Scientist: The target is NrdH-redoxin, a small bacterial redox protein, and the binder is a nanobody, numbered sequentially along its chain.

Target: MNDLVYPKILMYSRSFCSDCVRSKAFLDNNNIPYTEINILEDTKAQEKVISLNNGRATVPTIIINNSQKKIILSEPTDAELAKAISKLSLD

Starting nanobody: QVQLQESGGGLVQAGGSLRLSCVASGRTFSNSIMVWFRQAPGKERKFVAAIAGSGTEYAESVKGRFTISRDNAKNTVHLQMNSLKPEDTAVYYCHSIDIKTRASYWGKGTQVTVSS

In silico complex, binder last:
């Protein structure tokens, strides 16, 4: 079988976040590896999220990166998340 | 716009208790996550506890000793700190994240000093 090489996925999340739960469930159910950083527990991560989102502590903020391209999604739908991952997995 | 003001800090001997309060002024904060952080000298701010509508979360180092609570009618969040240790010495900061707007705010902090 082909070994898909997933892009590196970093999710900035927070406790008490239903959109975060949905996006994590999507990644988990599809066996897609990712790293999660809880912005309530990491003030530098919170500052980064705020800088990426025009001064708002918007979560989930998902950074999808391969060796050539980076996509940053803020509060994506599962369809938007799937599309971005697929796009960077084909490279 | 939200302003956060902490109170209730001070000097206490190990084993003692303190109750911190954080009053929010401006818009109601019922749709906000309220968080306590602390910062020891020369260290980064560390998470202590958070409260949202129906849930709470605690750092492992304070579970069983600290209790976060809120009074939405008074726009106040409290941190009850029992069985205090010298390691709890820090400036304690109140922090707010509005769930709808994602705007966030920091208080100015209140000093807690626990002597041995």

Where do they meet?

Colleague: Mainly at the target's loop residues Arg14 to Phe16, Leu40, Glu41, Gly55 to Thr58 and Glu75, and a helix carrying Thr43, Lys44, Gln46 and Ile50. All structures and binding effects here are computed, not measured, and may be mistaken.

Scientist: Should I expect S104A to boost binding?

Colleague: Yes, a boost is likely. In CDR3, serine and alanine both just graze the target's Gln46 and Ile50, while binder His95 stops packing on Gln46. Shedding a hydroxyl may suit the nonpolar Ile50, though the contacts show no clear gain. This becomes the running best.

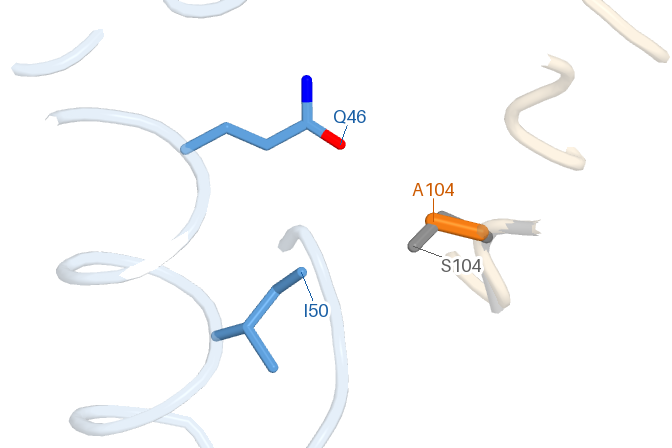
S104A near the target's Gln46 and Ile50, with the old side chain gray, the new orange and target residues blue. In every panel, a dashed line is a polar contact in that particular model; the description keeps to bonds found in a majority of the models.

Scientist: Is G55M+A103L expected to be affinity-enhancing or affinity-reducing?

Colleague: Expected to be enhancing. In CDR2, glycine hardly reaches the target's Phe16, whereas methionine packs against it, a good match for an aromatic ring. In CDR3, Leu103 brushes the target's Gly55 and Arg56, where alanine had no lasting contact. Either could help, and both join the running best.

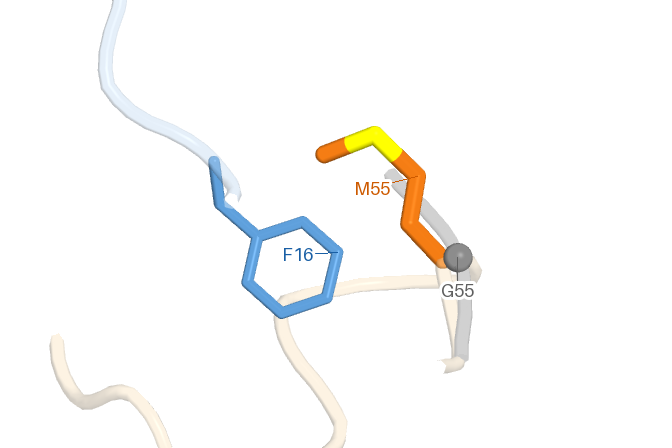
G55M beside the target's Phe16.

Scientist: Which direction does binding move with V35W+R102F?

Colleague: Sharply downward, by prediction. Val35 in CDR1 skims the target's Leu40. Arg102 in CDR3 packs on the target's Arg56 and Thr58, forms a salt bridge with Glu75 and hydrogen-bonds to Ala57, backbone to backbone. The variant has no reliable pose, so its contacts cannot explain the loss. Neither replacement stays.

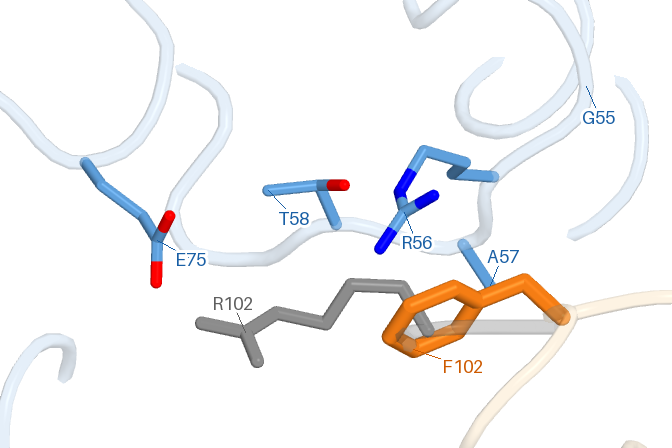
R102F with the target's Gly55 to Thr58 and Glu75.

Scientist: Should I expect a boost from I97Y+T101G?

Colleague: No, expect a steep decline. In CDR3, Ile97 lightly touches the target's Arg14, Leu40, Gln46 and Ala57. Tyrosine packs on all but Gln46 and hydrogen-bonds to Ala57's backbone, while Gly101 keeps threonine's backbone hydrogen bond to the target's Arg56. The ring may crowd the site, or glycine may loosen the loop. Both are discarded.

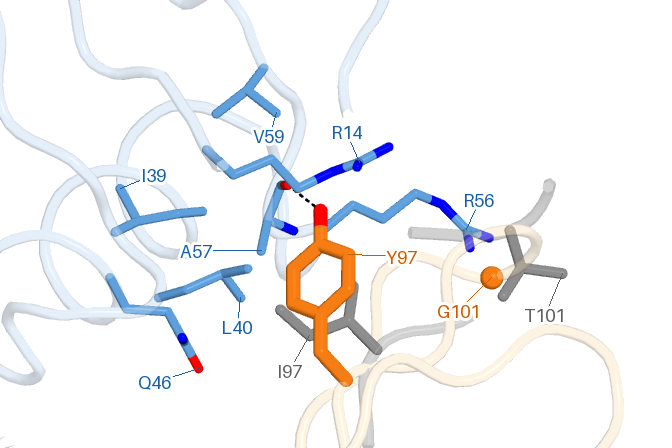
I97Y+T101G near the target's Arg14, Leu40, Arg56 and Ala57.

Scientist: Is A50V+I97L expected to enhance or reduce affinity?

Colleague: Expected to reduce it. Ala50 in CDR2 packs on the target's Phe16, but valine only grazes Phe16 and Leu40. Leu97 loses isoleucine's light touch on Gln46. Binder Ile33 also trades Phe16 for Leu40, so weaker packing around the ring may contribute. The running best stands.

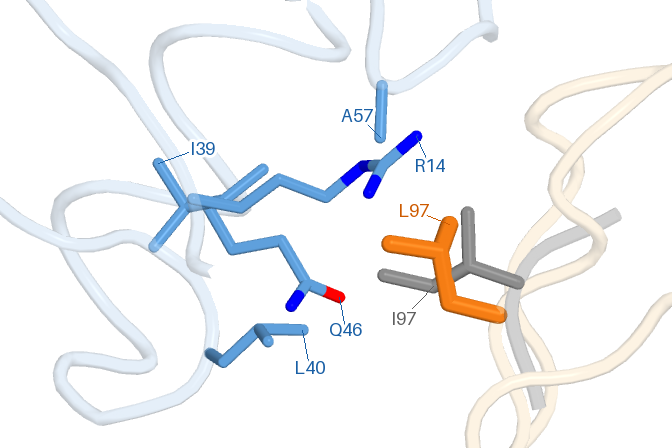
I97L near the target's Arg14, Leu40, Gln46 and Ala57.

Scientist: Which way does binding move with I97T+R102I?

Colleague: Far downward, in the prediction, with no dependable pose to inspect. Threonine makes position 97 more polar, and isoleucine cannot form Arg102's salt bridge to the target's Glu75, but the cause is unresolved. Neither is kept.

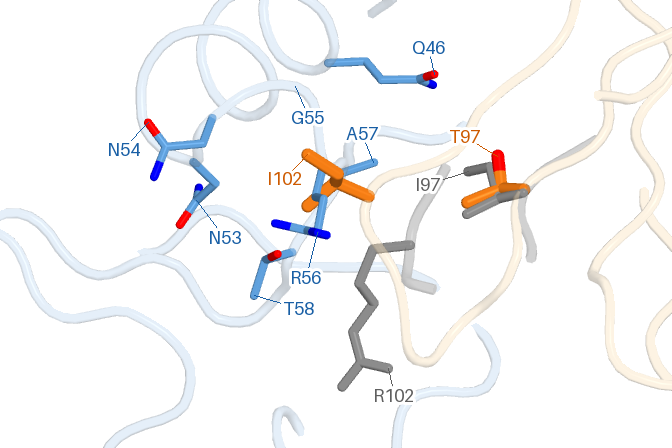
I97T+R102I laid onto the earlier design's pose, near the target's Gln46 and Asn53 to Thr58.

Scientist: Should I expect R102T alone to boost binding?

Colleague: No, expect a decline. Threonine keeps the backbone bond to the target's Ala57 and adds a hydrogen bond to Thr58, but gives up packing on Arg56 and the bridge to Glu75. A short, branched side chain may cover this loop less well. Arg102 stays.

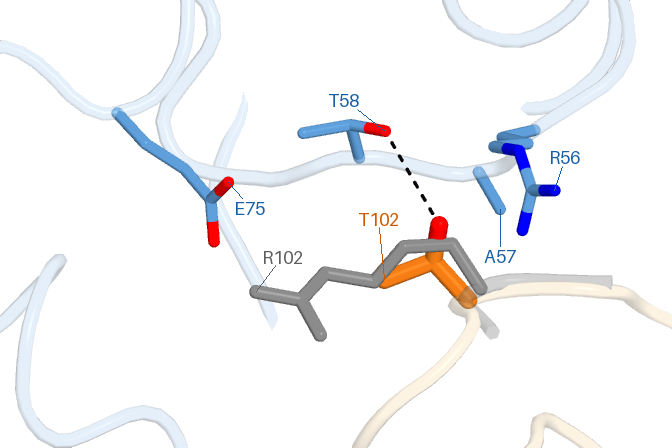
R102T with the target's Arg56, Ala57, Thr58 and Glu75.

Scientist: Is M55I+R102F expected to be enhancing or reducing?

Colleague: Expected to be reducing. Ile55 packs on the target's Phe16, as methionine does. Phe102 loses the salt bridge but retains the backbone bond and lies against the target's Arg56, Ala57, Thr58 and Glu75. This round cannot separate the two effects, and both replacements are dropped.

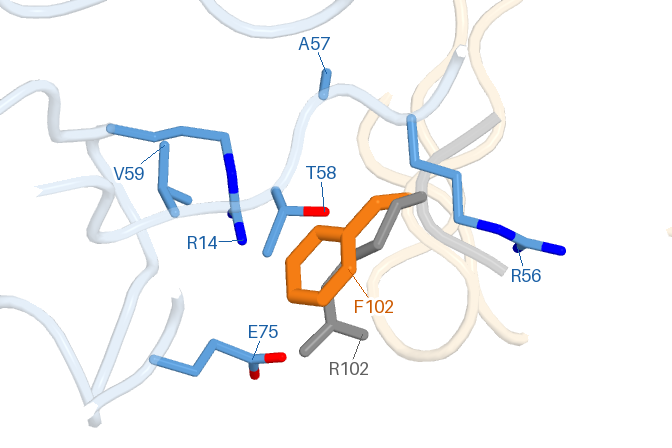
R102F against the target's Arg56 to Val59 and Glu75.

Scientist: Which direction does binding move with A52Q?

Colleague: Nowhere; the prediction stays about flat. Both side chains at this CDR2 position pack on the target's Phe16. There seems to be room for glutamine, but its amide gains no hydrogen bond to the target. Ala52 remains.

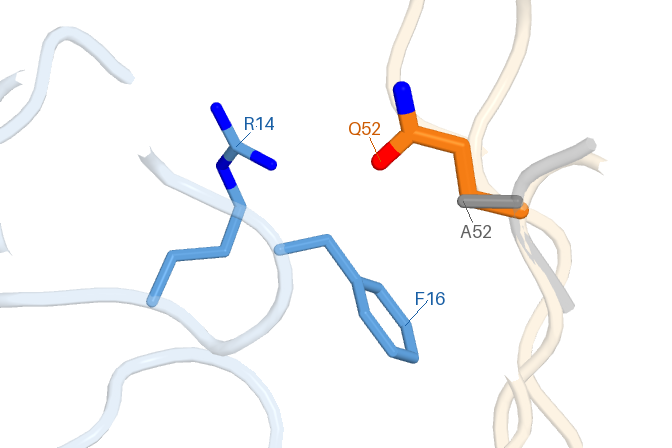
A52Q beside the target's Arg14 and Phe16.

Scientist: Should I expect E57P to boost binding?

Colleague: No, expect a large decline. Glu57 in CDR2 hydrogen-bonds to the target's Ser15, although it sits near the similarly charged Glu41. Proline removes that possible repulsion but makes no stable contact. The lost bond, or proline's constraint on the backbone, probably costs more. Glu57 stays.

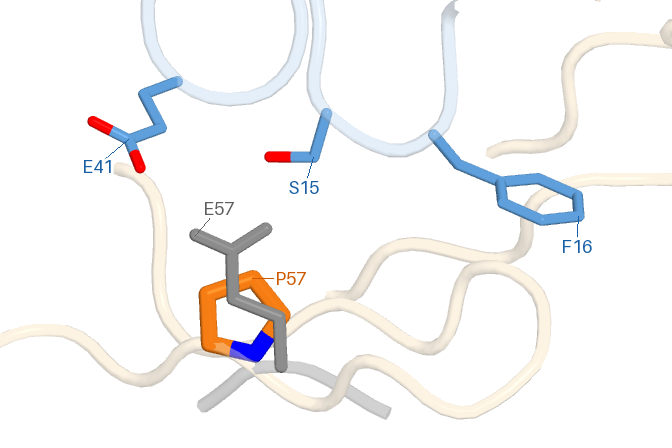
E57P near the target's Ser15, Phe16 and Glu41.

Scientist: Is I33L expected to enhance or reduce affinity?

Colleague: Expected to do neither. In CDR1, leucine preserves isoleucine's packing on the target's Arg14 and Phe16 and adds Leu40, while framework Phe47 loses its packing on the target's Glu41. The two aliphatic shapes look interchangeable, and Ile33 remains.

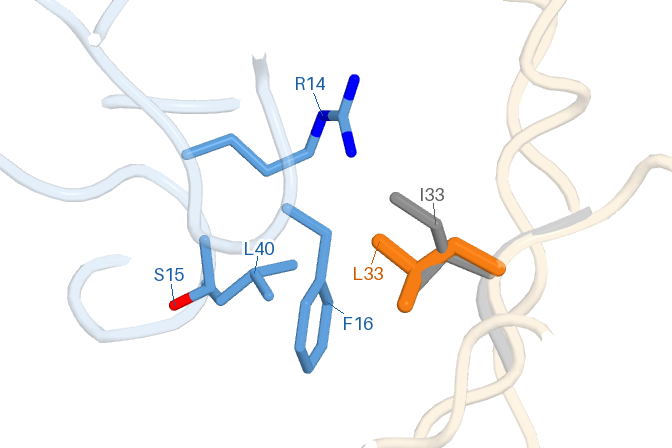
I33L among the target's Arg14, Ser15, Phe16 and Leu40.

Scientist: Which way does binding move with V35L?

Colleague: It is predicted to stay about level. Leucine packs on the target's Leu40, which valine only skims, but framework Phe37 loses its own packing there. One nonpolar contact may simply displace another. Val35 stays.

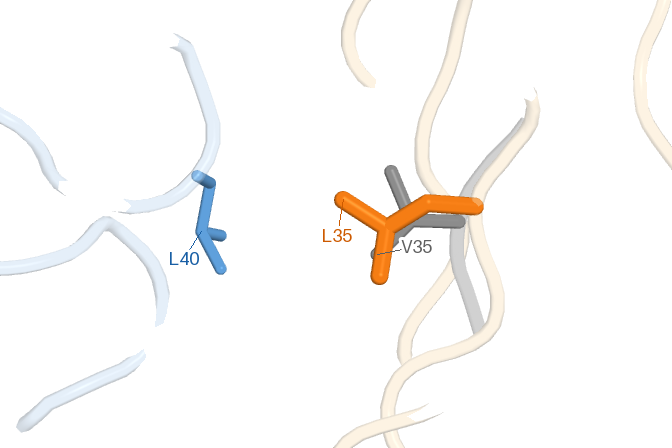
V35L beside the target's Leu40.

Scientist: Should I expect a boost from I97L+R102Y?

Colleague: No, expect a decline. Tyr102 packs along the target's Arg56 to Thr58, keeps the backbone bond and swaps the Glu75 salt bridge for a hydrogen bond. Leu97 again loses Gln46, and binder Phe37 again comes off Leu40. Leu97 is a suspect, being shared by two poorer variants, but is never tested alone. Neither is kept.

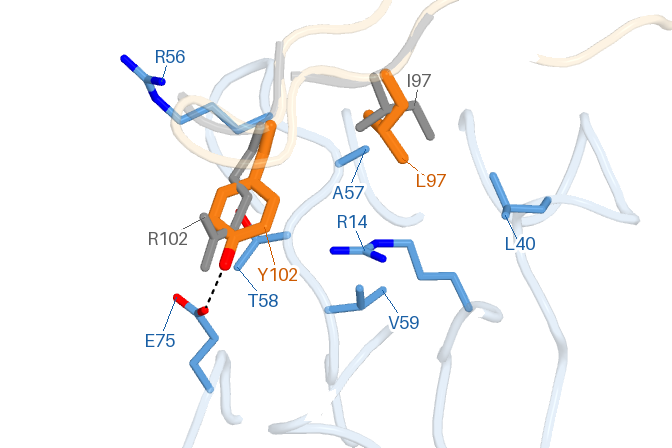
I97L+R102Y near the target's Arg14, Leu40, Arg56 to Val59 and Glu75.

Scientist: Is R102D expected to be enhancing or reducing?

Colleague: Expected to be neither. Aspartate puts a negative charge near the target's Glu75, yet packs on Arg56, Ala57 and Thr58, hydrogen-bonds to Thr58 and retains the backbone bond. That suggests the salt bridge is dispensable. The running best is unchanged.

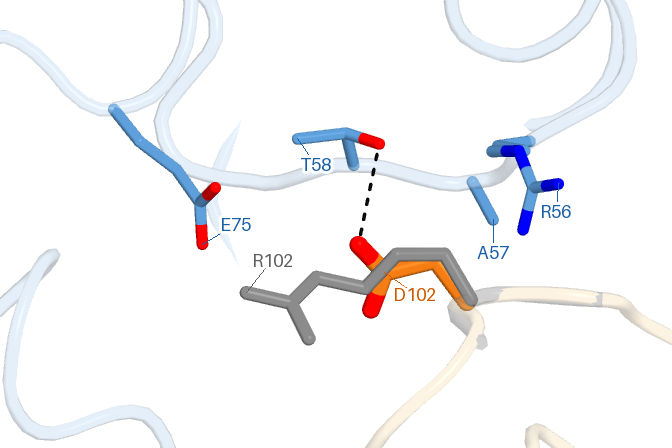
R102D with the target's Arg56, Ala57, Thr58 and Glu75.

Scientist: Which direction does binding move with R102F alone?

Colleague: Essentially nowhere, by prediction. The ring covers the target's Arg56 to Thr58 and Glu75 with the backbone bond intact, so packing may compensate for the lost charge. This points to V35W and M55I as the likely liabilities in the earlier pairs, perhaps through bulk and branching respectively. Arg102 remains.

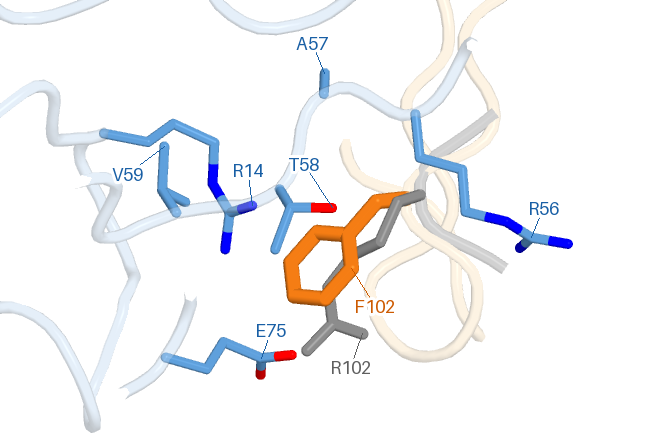
R102F beside the target's Arg56 to Val59 and Glu75.

Scientist: Should I expect I33Y+R102K to boost binding?

Colleague: No, expect a steep decline. Tyr33 still packs on the target's Arg14 and Phe16 and adds hydrogen bonds to Arg14 and Phe16's backbone. Lys102 keeps the salt bridge and backbone bond but stops packing on Thr58. Tyrosine's bulk or that lost packing could be responsible; the contacts don't settle it. Both are discarded.

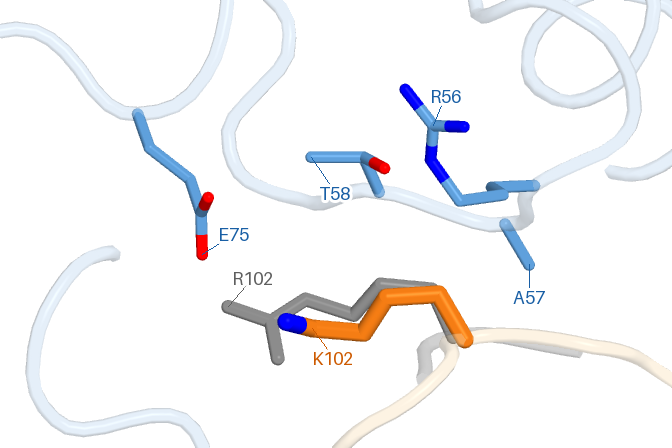
R102K with the target's Arg56, Ala57, Thr58 and Glu75.

Scientist: Is A104F expected to enhance or reduce affinity?

Colleague: Expected to reduce it greatly. Phenylalanine packs on the target's Ile50, which alanine only grazes, but framework Trp106 loses its packing on Thr43. The ring may prop the binder away from the helix. Ala104 stays.

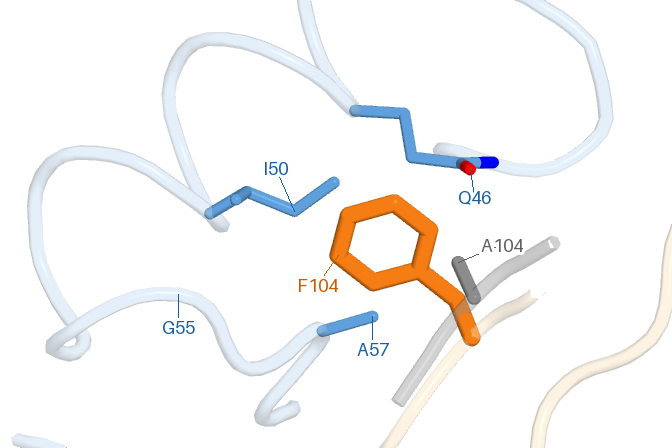
A104F near the target's Gln46, Ile50, Gly55 and Ala57.

Scientist: Which design comes out best overall?

Colleague: The one carrying G55M+A103L+S104A. It is predicted to bind far better than the start, with moderate confidence in the modelled interface.

Its sequence: QVQLQESGGGLVQAGGSLRLSCVASGRTFSNSIMVWFRQAPGKERKFVAAIAGSMTEYAESVKGRFTISRDNAKNTVHLQMNSLKPEDTAVYYCHSIDIKTRLAYWGKGTQVTVSS

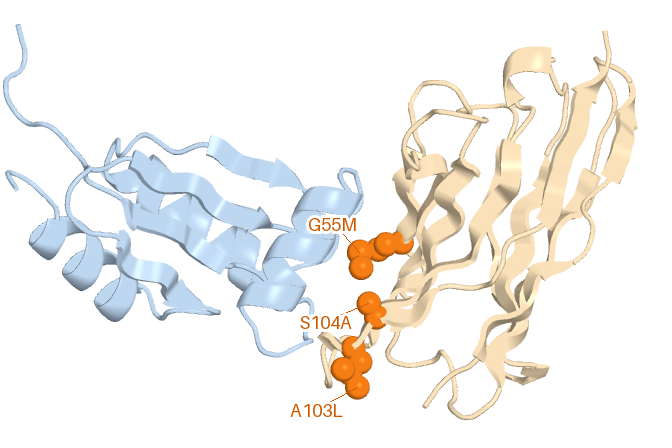
The final complex, with the target pale blue, the binder pale orange and side chains that differ from the start as orange spheres.

Scientist: So what does this target want from a binder?

Colleague: The predictions favor nonpolar packing around the target's Phe16, from isoleucine or leucine at binder position 33, alanine at 50, methionine at 55, and alanine at 52, where glutamine also fits. Binder Glu57 supplies a hydrogen bond to Ser15. Framework Phe37, Phe47 and Trp106 cover the target's Leu40, Glu41 and Thr43, and binder His95 hydrogen-bonds to Gln46.

In CDR3, they favor backbone bonds from positions 101 and 102 to the target's Arg56 and Ala57. At 102, arginine, phenylalanine and aspartate fare alike, all packing on both Arg56 and Thr58, so fit seems to matter more than charge. Ile97 and Leu103 are worth retaining, and 104 suits a small nonpolar side chain.

They disfavor proline at 57, threonine at 102, phenylalanine at 104 and probably tryptophan at 35 and isoleucine at 55. Tyrosine at 33 or 97 is suspect too, though seen only in pairs: both variants add contacts yet are predicted to bind far worse.